User: The target is a cell wall hydrolase SleB domain-containing protein, possibly just one domain of it: MLIQGAILCLAMNIYHEARGEPVKGQIAVGTVTMNRANWDVKEICPVVYAPKQFSWTSLHKHPHRHPPQHDKSWQRAQRLAQWIVEGKLADVTKGATFFHAHSARPAWRHAFQRTVVIGNHVFYASR

The starting binder is a nanobody: QVQLQESGGGLVQAGSSLRLACAATGSTFNINAMGWYRQAPGKQRGMVAIITYTGNTGYADSVKGRFTISRDNAKNTVYLQMNSLKPEDTATYYCHAEDVLGSIRSSPEYNYWGQGTQVTVSS

This is the structural model for those sequences.
Amino acid sequence: MLIQGAILCLAMNIYHEARGEPVKGQIAVGTVTMNRANWDVKEICPVVYAPKQFSWTSLHKHPHRHPPQHDKSWQRAQRLAQWIVEGKLADVTKGATFFHAHSARPAWRHAFQRTVVIGNHVFYASR
Amino acid sequence: QVQLQESGGGLVQAGSSLRLACAATGSTFNINAMGWYRQAPGKQRGMVAIITYTGNTGYADSVKGRFTISRDNAKNTVYLQMNSLKPEDTATYYCHAEDVLGSIRSSPEYNYWGQGTQVTVSS
Repeated sequence: MLIQGAILCLAMNIYHEARGEPVKGQIAVGTVTMNRANWDVKEICPVVYAPKQFSWTSLHKHPHRHPPQHDKSWQRAQRLAQWIVEGKLADVTKGATFFHAHSARPAWRHAFQRTVVIGNHVFYASR
Repeated sequence: QVQLQESGGGLVQAGSSLRLACAATGSTFNINAMGWYRQAPGKQRGMVAIITYTGNTGYADSVKGRFTISRDNAKNTVYLQMNSLKPEDTATYYCHAEDVLGSIRSSPEYNYWGQGTQVTVSS
């Protein structure tokens, strides 16, 4: 029960942040989330829903409501989230804990080391 | 609706030090990133220093080793200690705050700017 709830929180973040990205980019967002949670299952939901951490959670009227089960992107997000939590997928981000869309220029990027670009996202880790 | 109040600018001789301060008010959450940008006449505004809520810092190459950024999270206040000032450091210095850390799909709505404080370094 606890691990299934955590998998769903991770899948929600993948879905909202990366559902239009290539699969590698969706894995990358999921892995960033796990890196912030320090790979502790208990911390996944708090990390995803913490204020101001992922803007989609503030912009949506019902941020805890799951997409429809027939949504292909939602199905994929859940599958990827399961594999990530189980440790079956490599960290393609080189330990990243932050990312932004290529079109964004957040000031915090100057305080971190850029690691990789995957799809439309730029990934960053601590120096 | 974050408001930024700058202080500490002025006119100094080359080799002197100044300390800028900027207090952020109006947010119910911790300000995730704060920092300083500067703009000299005829130049584009450029990053000087940035510090995150957790203490990660970034500096422009031209100020590394001379400037130190710090913050007091309890007061949402950022400081810029500027040592060994040069005439090239002459600019309007703007406080900047970014209310969101993590993923950002669109950045403009979460950025706040101060009015600017003048730093003038005479030779």

Where do they meet?

Model: The modelled site includes the target's P51 to S55 stretch, a strand from F98 to A101, and the region from P106 to F112. All three of the nanobody's CDR loops reach the target, as does framework M47. Numbering runs sequentially along each chain, without an antibody scheme. Every structure and outcome here is computed, and none is measured.

User: What does F29->L/G58->D do to the nanobody?

Model: Computed binding goes down sharply. Binder F29 in CDR1 originally rests against target P51 and K52, while G58 in CDR2 grazes target H110, A111 and R127. The variant cannot be placed reliably, so neither substitution can be singled out.

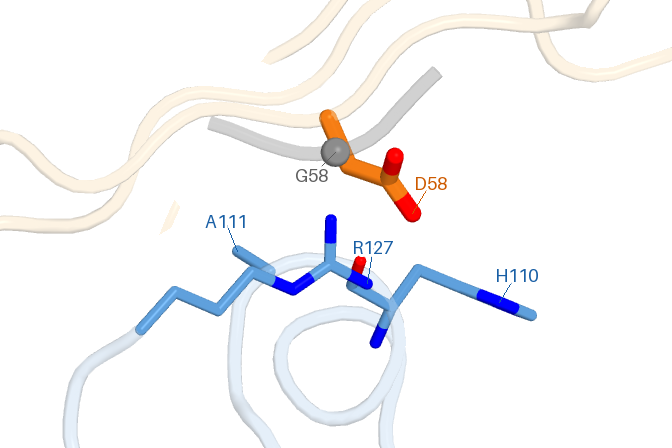
G58->D near target H110, A111 and R127, with the old side chain gray, the new one orange and target residues blue. In every panel, a dashed line is a polar contact in that particular model; the text goes by what most predictions agree on, which may be fewer bonds.

User: And F29->S/D99->Q?

Model: This step is predicted to weaken binding. Serine gives up the ring's contact with target P51 and only brushes K52. In CDR3, neutral glutamine loses binder D99's salt bridge to that same lysine. Either loss could matter.

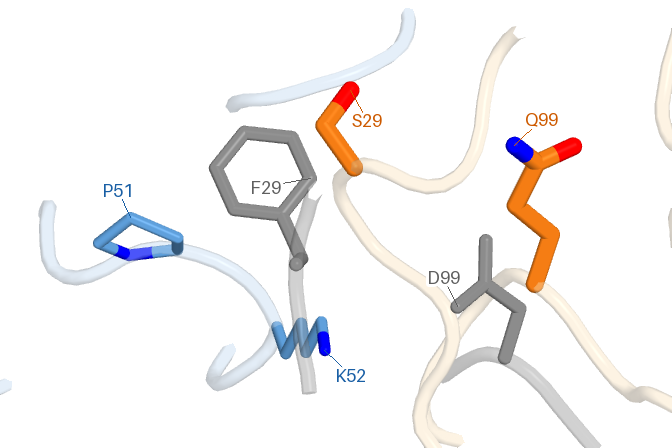
F29->S/D99->Q with target P51 and K52.

User: How about N32->W/I50->Q/D99->W?

Model: Computed binding falls steeply, leaving no dependable model of the complex. Tryptophans replace binder N32, at the edge of target K52 and Q53, and the salt-bridging D99. Polar glutamine replaces binder I50, which lies against target A107 and H110. Added bulk and altered polarity are both plausible causes.

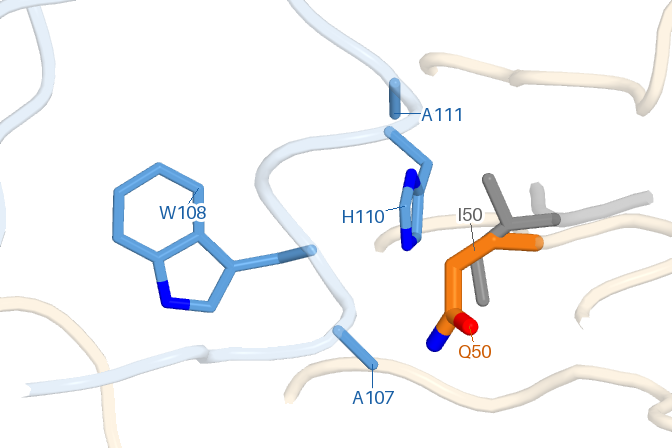
I50->Q among target A107, W108, H110 and A111.

User: What happens with F29->S/N56->S/G58->H?

Model: Binding is predicted to weaken greatly. The serines shorten binder side chains that touch target P51 and K52 (F29) and F112 (N56), while histidine adds a ring near target H110. The new arrangement is too uncertain to interpret.

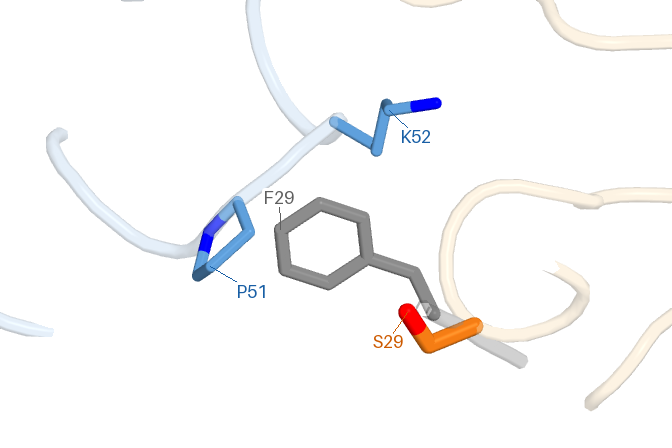
F29->S beside target P51 and K52, with the variant laid onto the earlier pose.

User: What about N32->Q/E98->I/S107->D?

Model: Computed binding goes far down, with no trustworthy placement. In the starting design, binder E98 in CDR3 hydrogen-bonds to the backbone of target A107 and W108, which an isoleucine side chain cannot do. That is a likely cost, though not an isolated one. Binder N32 makes only marginal contact beforehand, and S107 nothing lasting.

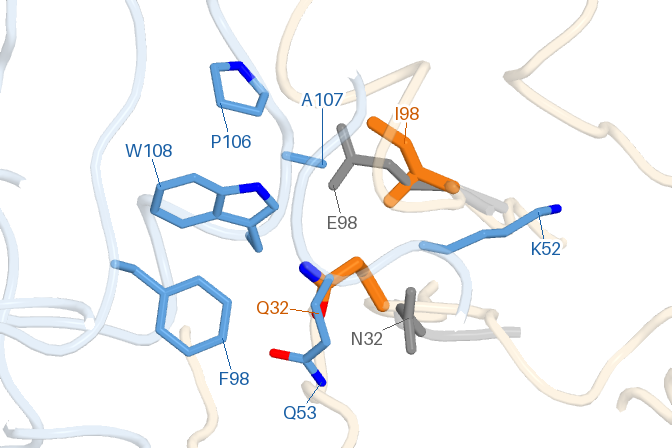
E98->I and N32->Q with target K52, Q53, P106, A107 and W108.

User: What comes of I50->V/D99->E/L101->G?

Model: Computed binding goes up, making this the best design so far. Binder V50 still touches target H110 but leaves A107, and E99 keeps the salt bridge to target K52. Binder G101 gives up leucine's contacts with target F98 and W108, yet retains the backbone hydrogen bond to K52. These contacts do not explain the gain, though glycine may let CDR3 settle more easily.

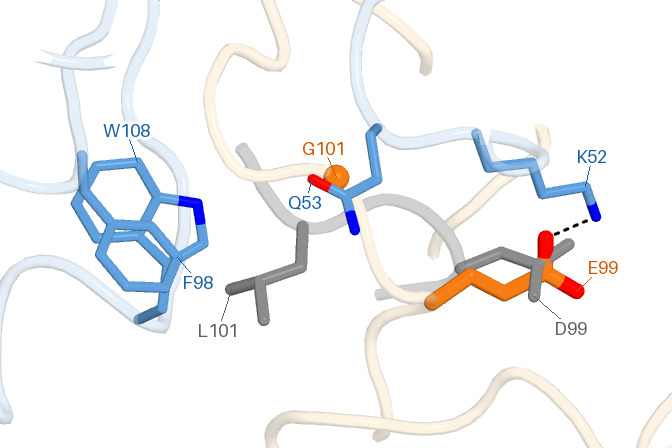
L101->G and D99->E near target K52, Q53, F98 and W108.

User: Building on that, what does E98->Y/Y110->Q do?

Model: It is predicted to weaken binding. Binder Y98 lies against target P106, A107 and W108 without glutamate's hydrogen bonds to the backbone there, and binder Q110 loses tyrosine's contact with target K52. A hydrogen bond from binder S103 to target E17 appears but seemingly does not compensate.

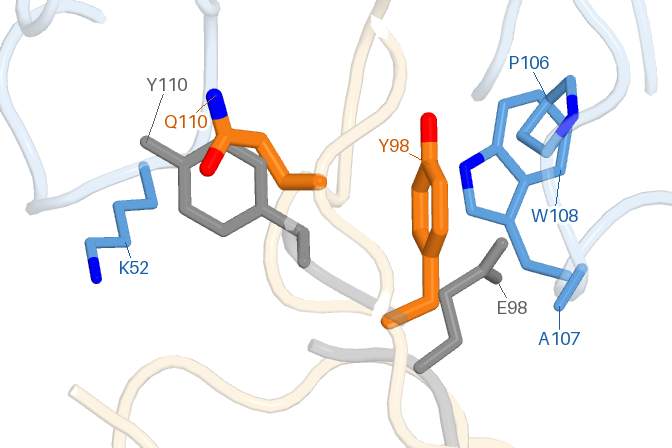
E98->Y/Y110->Q with target K52, P106, A107 and W108.

User: And G58->K alone?

Model: The predicted loss of binding is large, and the complex no longer has a credible geometry. Binder G58 just skims target H110 and A111. Perhaps there is little room for a side chain, or CDR2 needs the backbone freedom of glycine.

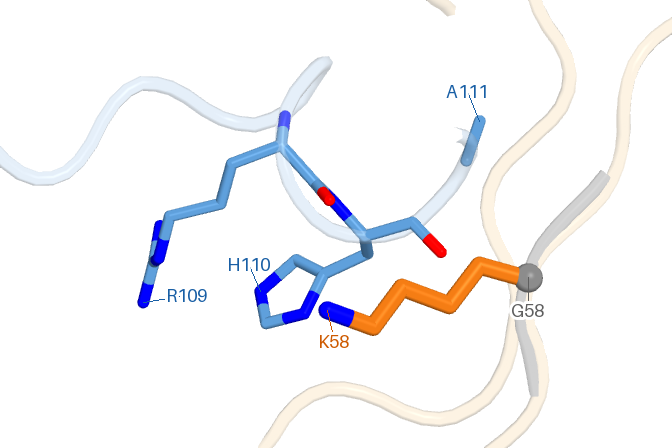
G58->K by target R109, H110 and A111, with the variant overlaid on the earlier pose.

User: How does G58->Y/G102->F fare?

Model: Computed binding drops heavily. Large rings replace two binder glycines, G58 near target H110 and A111, and G102 of CDR3 near target K52. Crowding is conceivable at either position, but the variant's placement is too doubtful to tell.

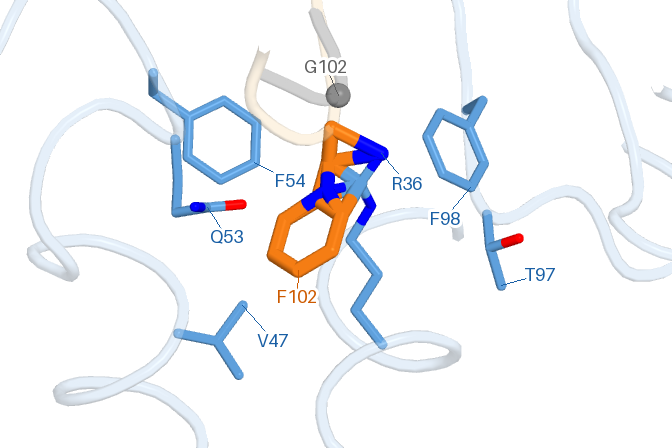
G102->F among target R36, Q53, F54 and F98.

User: What does T57->F bring?

Model: Computed binding stays about level, so the substitution is not kept. Binder T57 in CDR2 lightly touches target H110 and A111, whereas F57 hydrogen-bonds to target R127 through its backbone. The ring itself appears to add little.

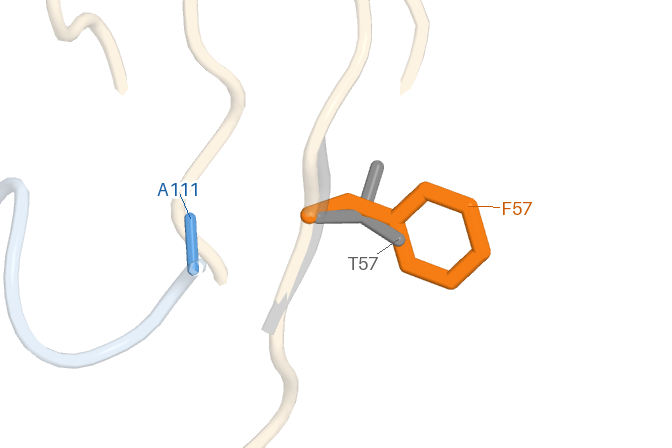
T57->F next to target A111.

User: And E98->F/S103->I?

Model: This step is predicted to weaken binding severely, and yields no reliable complex. Phenylalanine cannot supply binder E98's hydrogen bonds, and isoleucine puts a larger, nonpolar group where binder S103 meets target F99. Their effects cannot be separated.

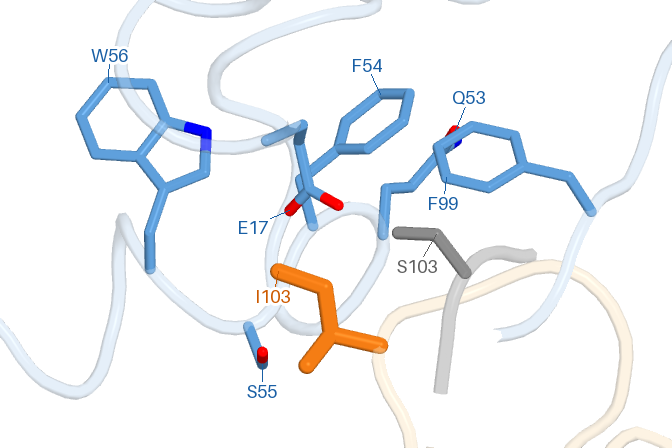
S103->I near target E17, S55, W56 and F99, with the variant superposed on the earlier pose.

User: What about E99->H?

Model: Computed binding goes down. Binder H99 still touches target K52, but the salt bridge is gone, and a hydrogen bond gained between binder S103 and target E17 does not make up for it. An acid probably suits the lysine's surroundings better than a mostly neutral ring.

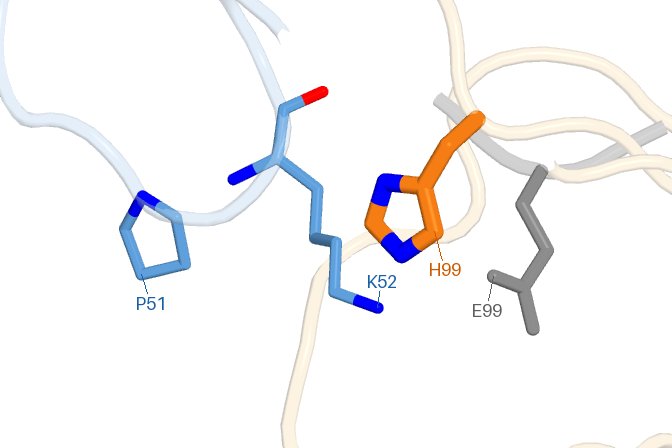
E99->H beside target P51 and K52.

User: What happens with F29->S/T52->V?

Model: The pair is predicted to strengthen binding and gives the best design so far. By now binder position 29 has no lasting target contact with either residue. In CDR2, V52 keeps threonine's contact with target F112 and adds W108, while binder Y53 gains a hydrogen bond to target Q53 and contact with target F98. Swapping a hydroxyl for a methyl plausibly suits this aromatic patch, though valine is not tested alone.

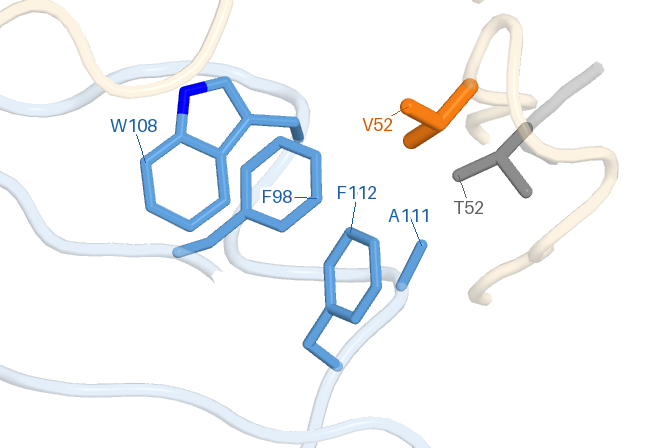
T52->V among target F98, W108, A111 and F112.

User: From there, what does G58->S do?

Model: Computed binding goes down, although binder S58 sits against target H110 and A111 and hydrogen-bonds to the H110 backbone. Binder N30, V52 and Y53 adjust their contacts too. The added interactions do not account for a loss. Since every variant replacing this glycine fares worse, the loop may depend on its flexibility or small size.

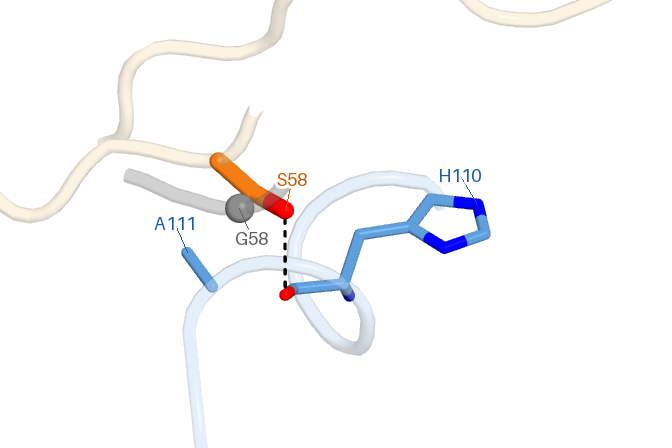
G58->S with target H110 and A111.

User: And A33->W/I104->H?

Model: Predicted binding weakens markedly, with no clear docking arrangement. Binder A33 in CDR1 is just within reach of target W108, so tryptophan may be too large there. Histidine also puts a polar ring where binder I104 in CDR3 leans on target H100. Either could be responsible.

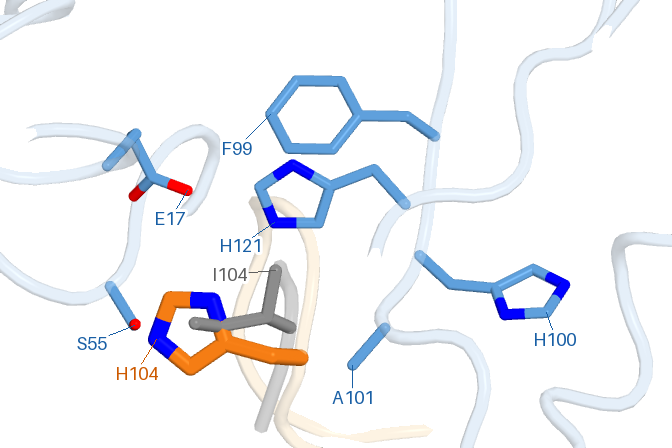
I104->H near target E17, F99, H100 and A101.

User: How about N30->Q/T54->V?

Model: Computed binding goes down by a wide margin. Binder Q30 touches target K52 just as asparagine does, but V54 loses threonine's contact with target F98. Binder Y53 lets go of target Q53 and F98, and target A107 trades binder V50 for A33. The loosening of CDR2 may explain the loss, whichever substitution causes it.

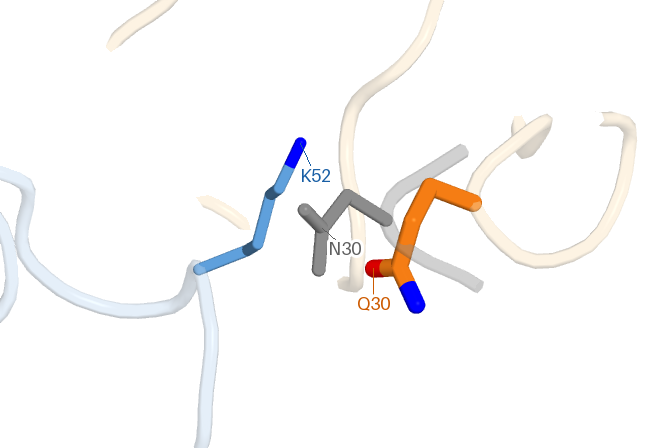
N30->Q beside target K52.

User: What does E99->D do?

Model: It is predicted to strengthen binding greatly, and this becomes the best design so far. In this background, neither acid holds a steady target contact. The pose shifts: binder N30 exchanges its packing against target K52 for a hydrogen bond to that residue's backbone, binder N32 meets K52, and binder V52 reaches target F98. Binder E98 loses its bond to target W108. The benefit seems indirect, perhaps because the shorter acid changes how CDR3 sits.

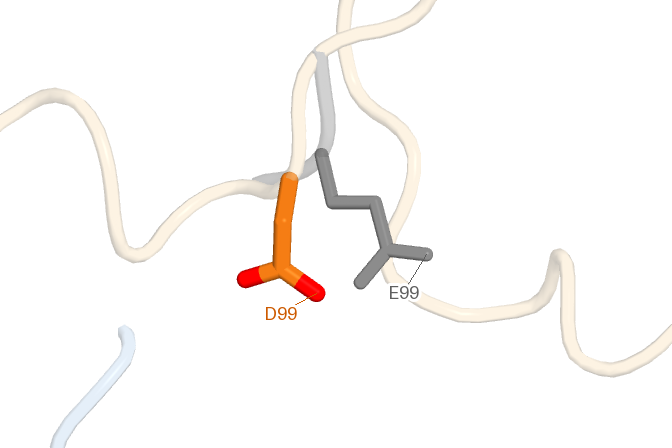
E99->D, with no target residue close enough to be drawn.

User: And E98->Q/G101->F/G102->R?

Model: Computed binding goes down substantially. Binder Q98 preserves glutamate's contacts, F101 nestles against target K52, F54 and S55, and R102 reaches target Q53, T97 and F98. But R102 also brings its positive charge close to target R36. The pose moves, restoring binder D99's salt bridge to target K52 while binder S29, N30 and N32 lose their existing interactions with it. Repulsion and displacement may outweigh the new contacts.

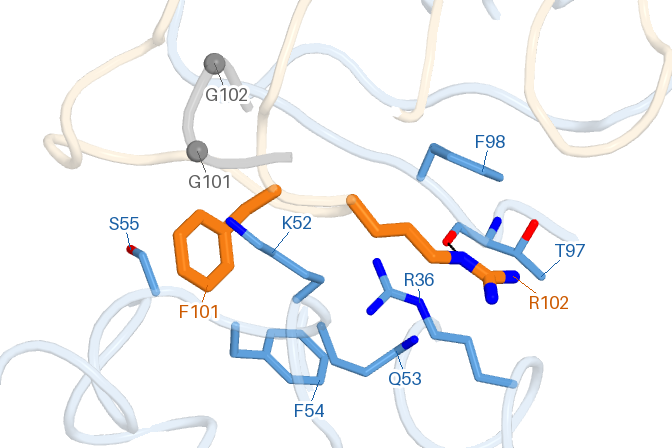
G102->R and G101->F with target R36, K52, Q53, F54 and F98, the old binder laid onto the new pose.

User: Which design is best overall?

Model: The one from the E99->D step, which returns position 99 to its starting residue. It carries F29->S/I50->V/T52->V/L101->G, has a confidently modelled interface, and is predicted to bind far more strongly than the start: QVQLQESGGGLVQAGSSLRLACAATGSTSNINAMGWYRQAPGKQRGMVAVIVYTGNTGYADSVKGRFTISRDNAKNTVYLQMNSLKPEDTATYYCHAEDVGGSIRSSPEYNYWGQGTQVTVSS

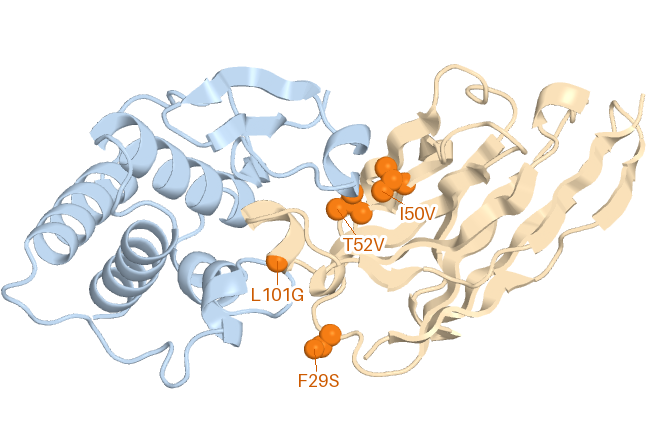
The whole final complex, target pale blue and binder pale orange, with side chains that differ from the start as orange spheres.

User: So what does this target want from a binder?

Model: The predictions favor compact nonpolar side chains against the target's aromatic surface: binder V52 on target F98, W108 and F112, supported by binder A33 on W108 and by M47 and V50 on H110. Binder Y53 and T54 also cover target F98, with the tyrosine hydroxyl offering a polar partner in this region and Y53 bonding to target Q53.

Around target K52, they favor hydrogen bonds from binder S29 and N30, with contact from N32 and V100. In CDR3, binder position 98 appears to need a hydrogen-bonding side chain facing the target A107 backbone, and S103 bonds to target A101 and W108. Binder position 99 does best with an acid, aspartate in the final background, even without a salt bridge.

The predictions argue most directly against replacing binder G58, even with serine. With less certainty, since these substitutions come in groups, they disfavor hydrophobic residues at binder position 98, bulk at 33, 101 and 102, and positive charge near target R36. Extra contacts alone do not ensure stronger computed binding.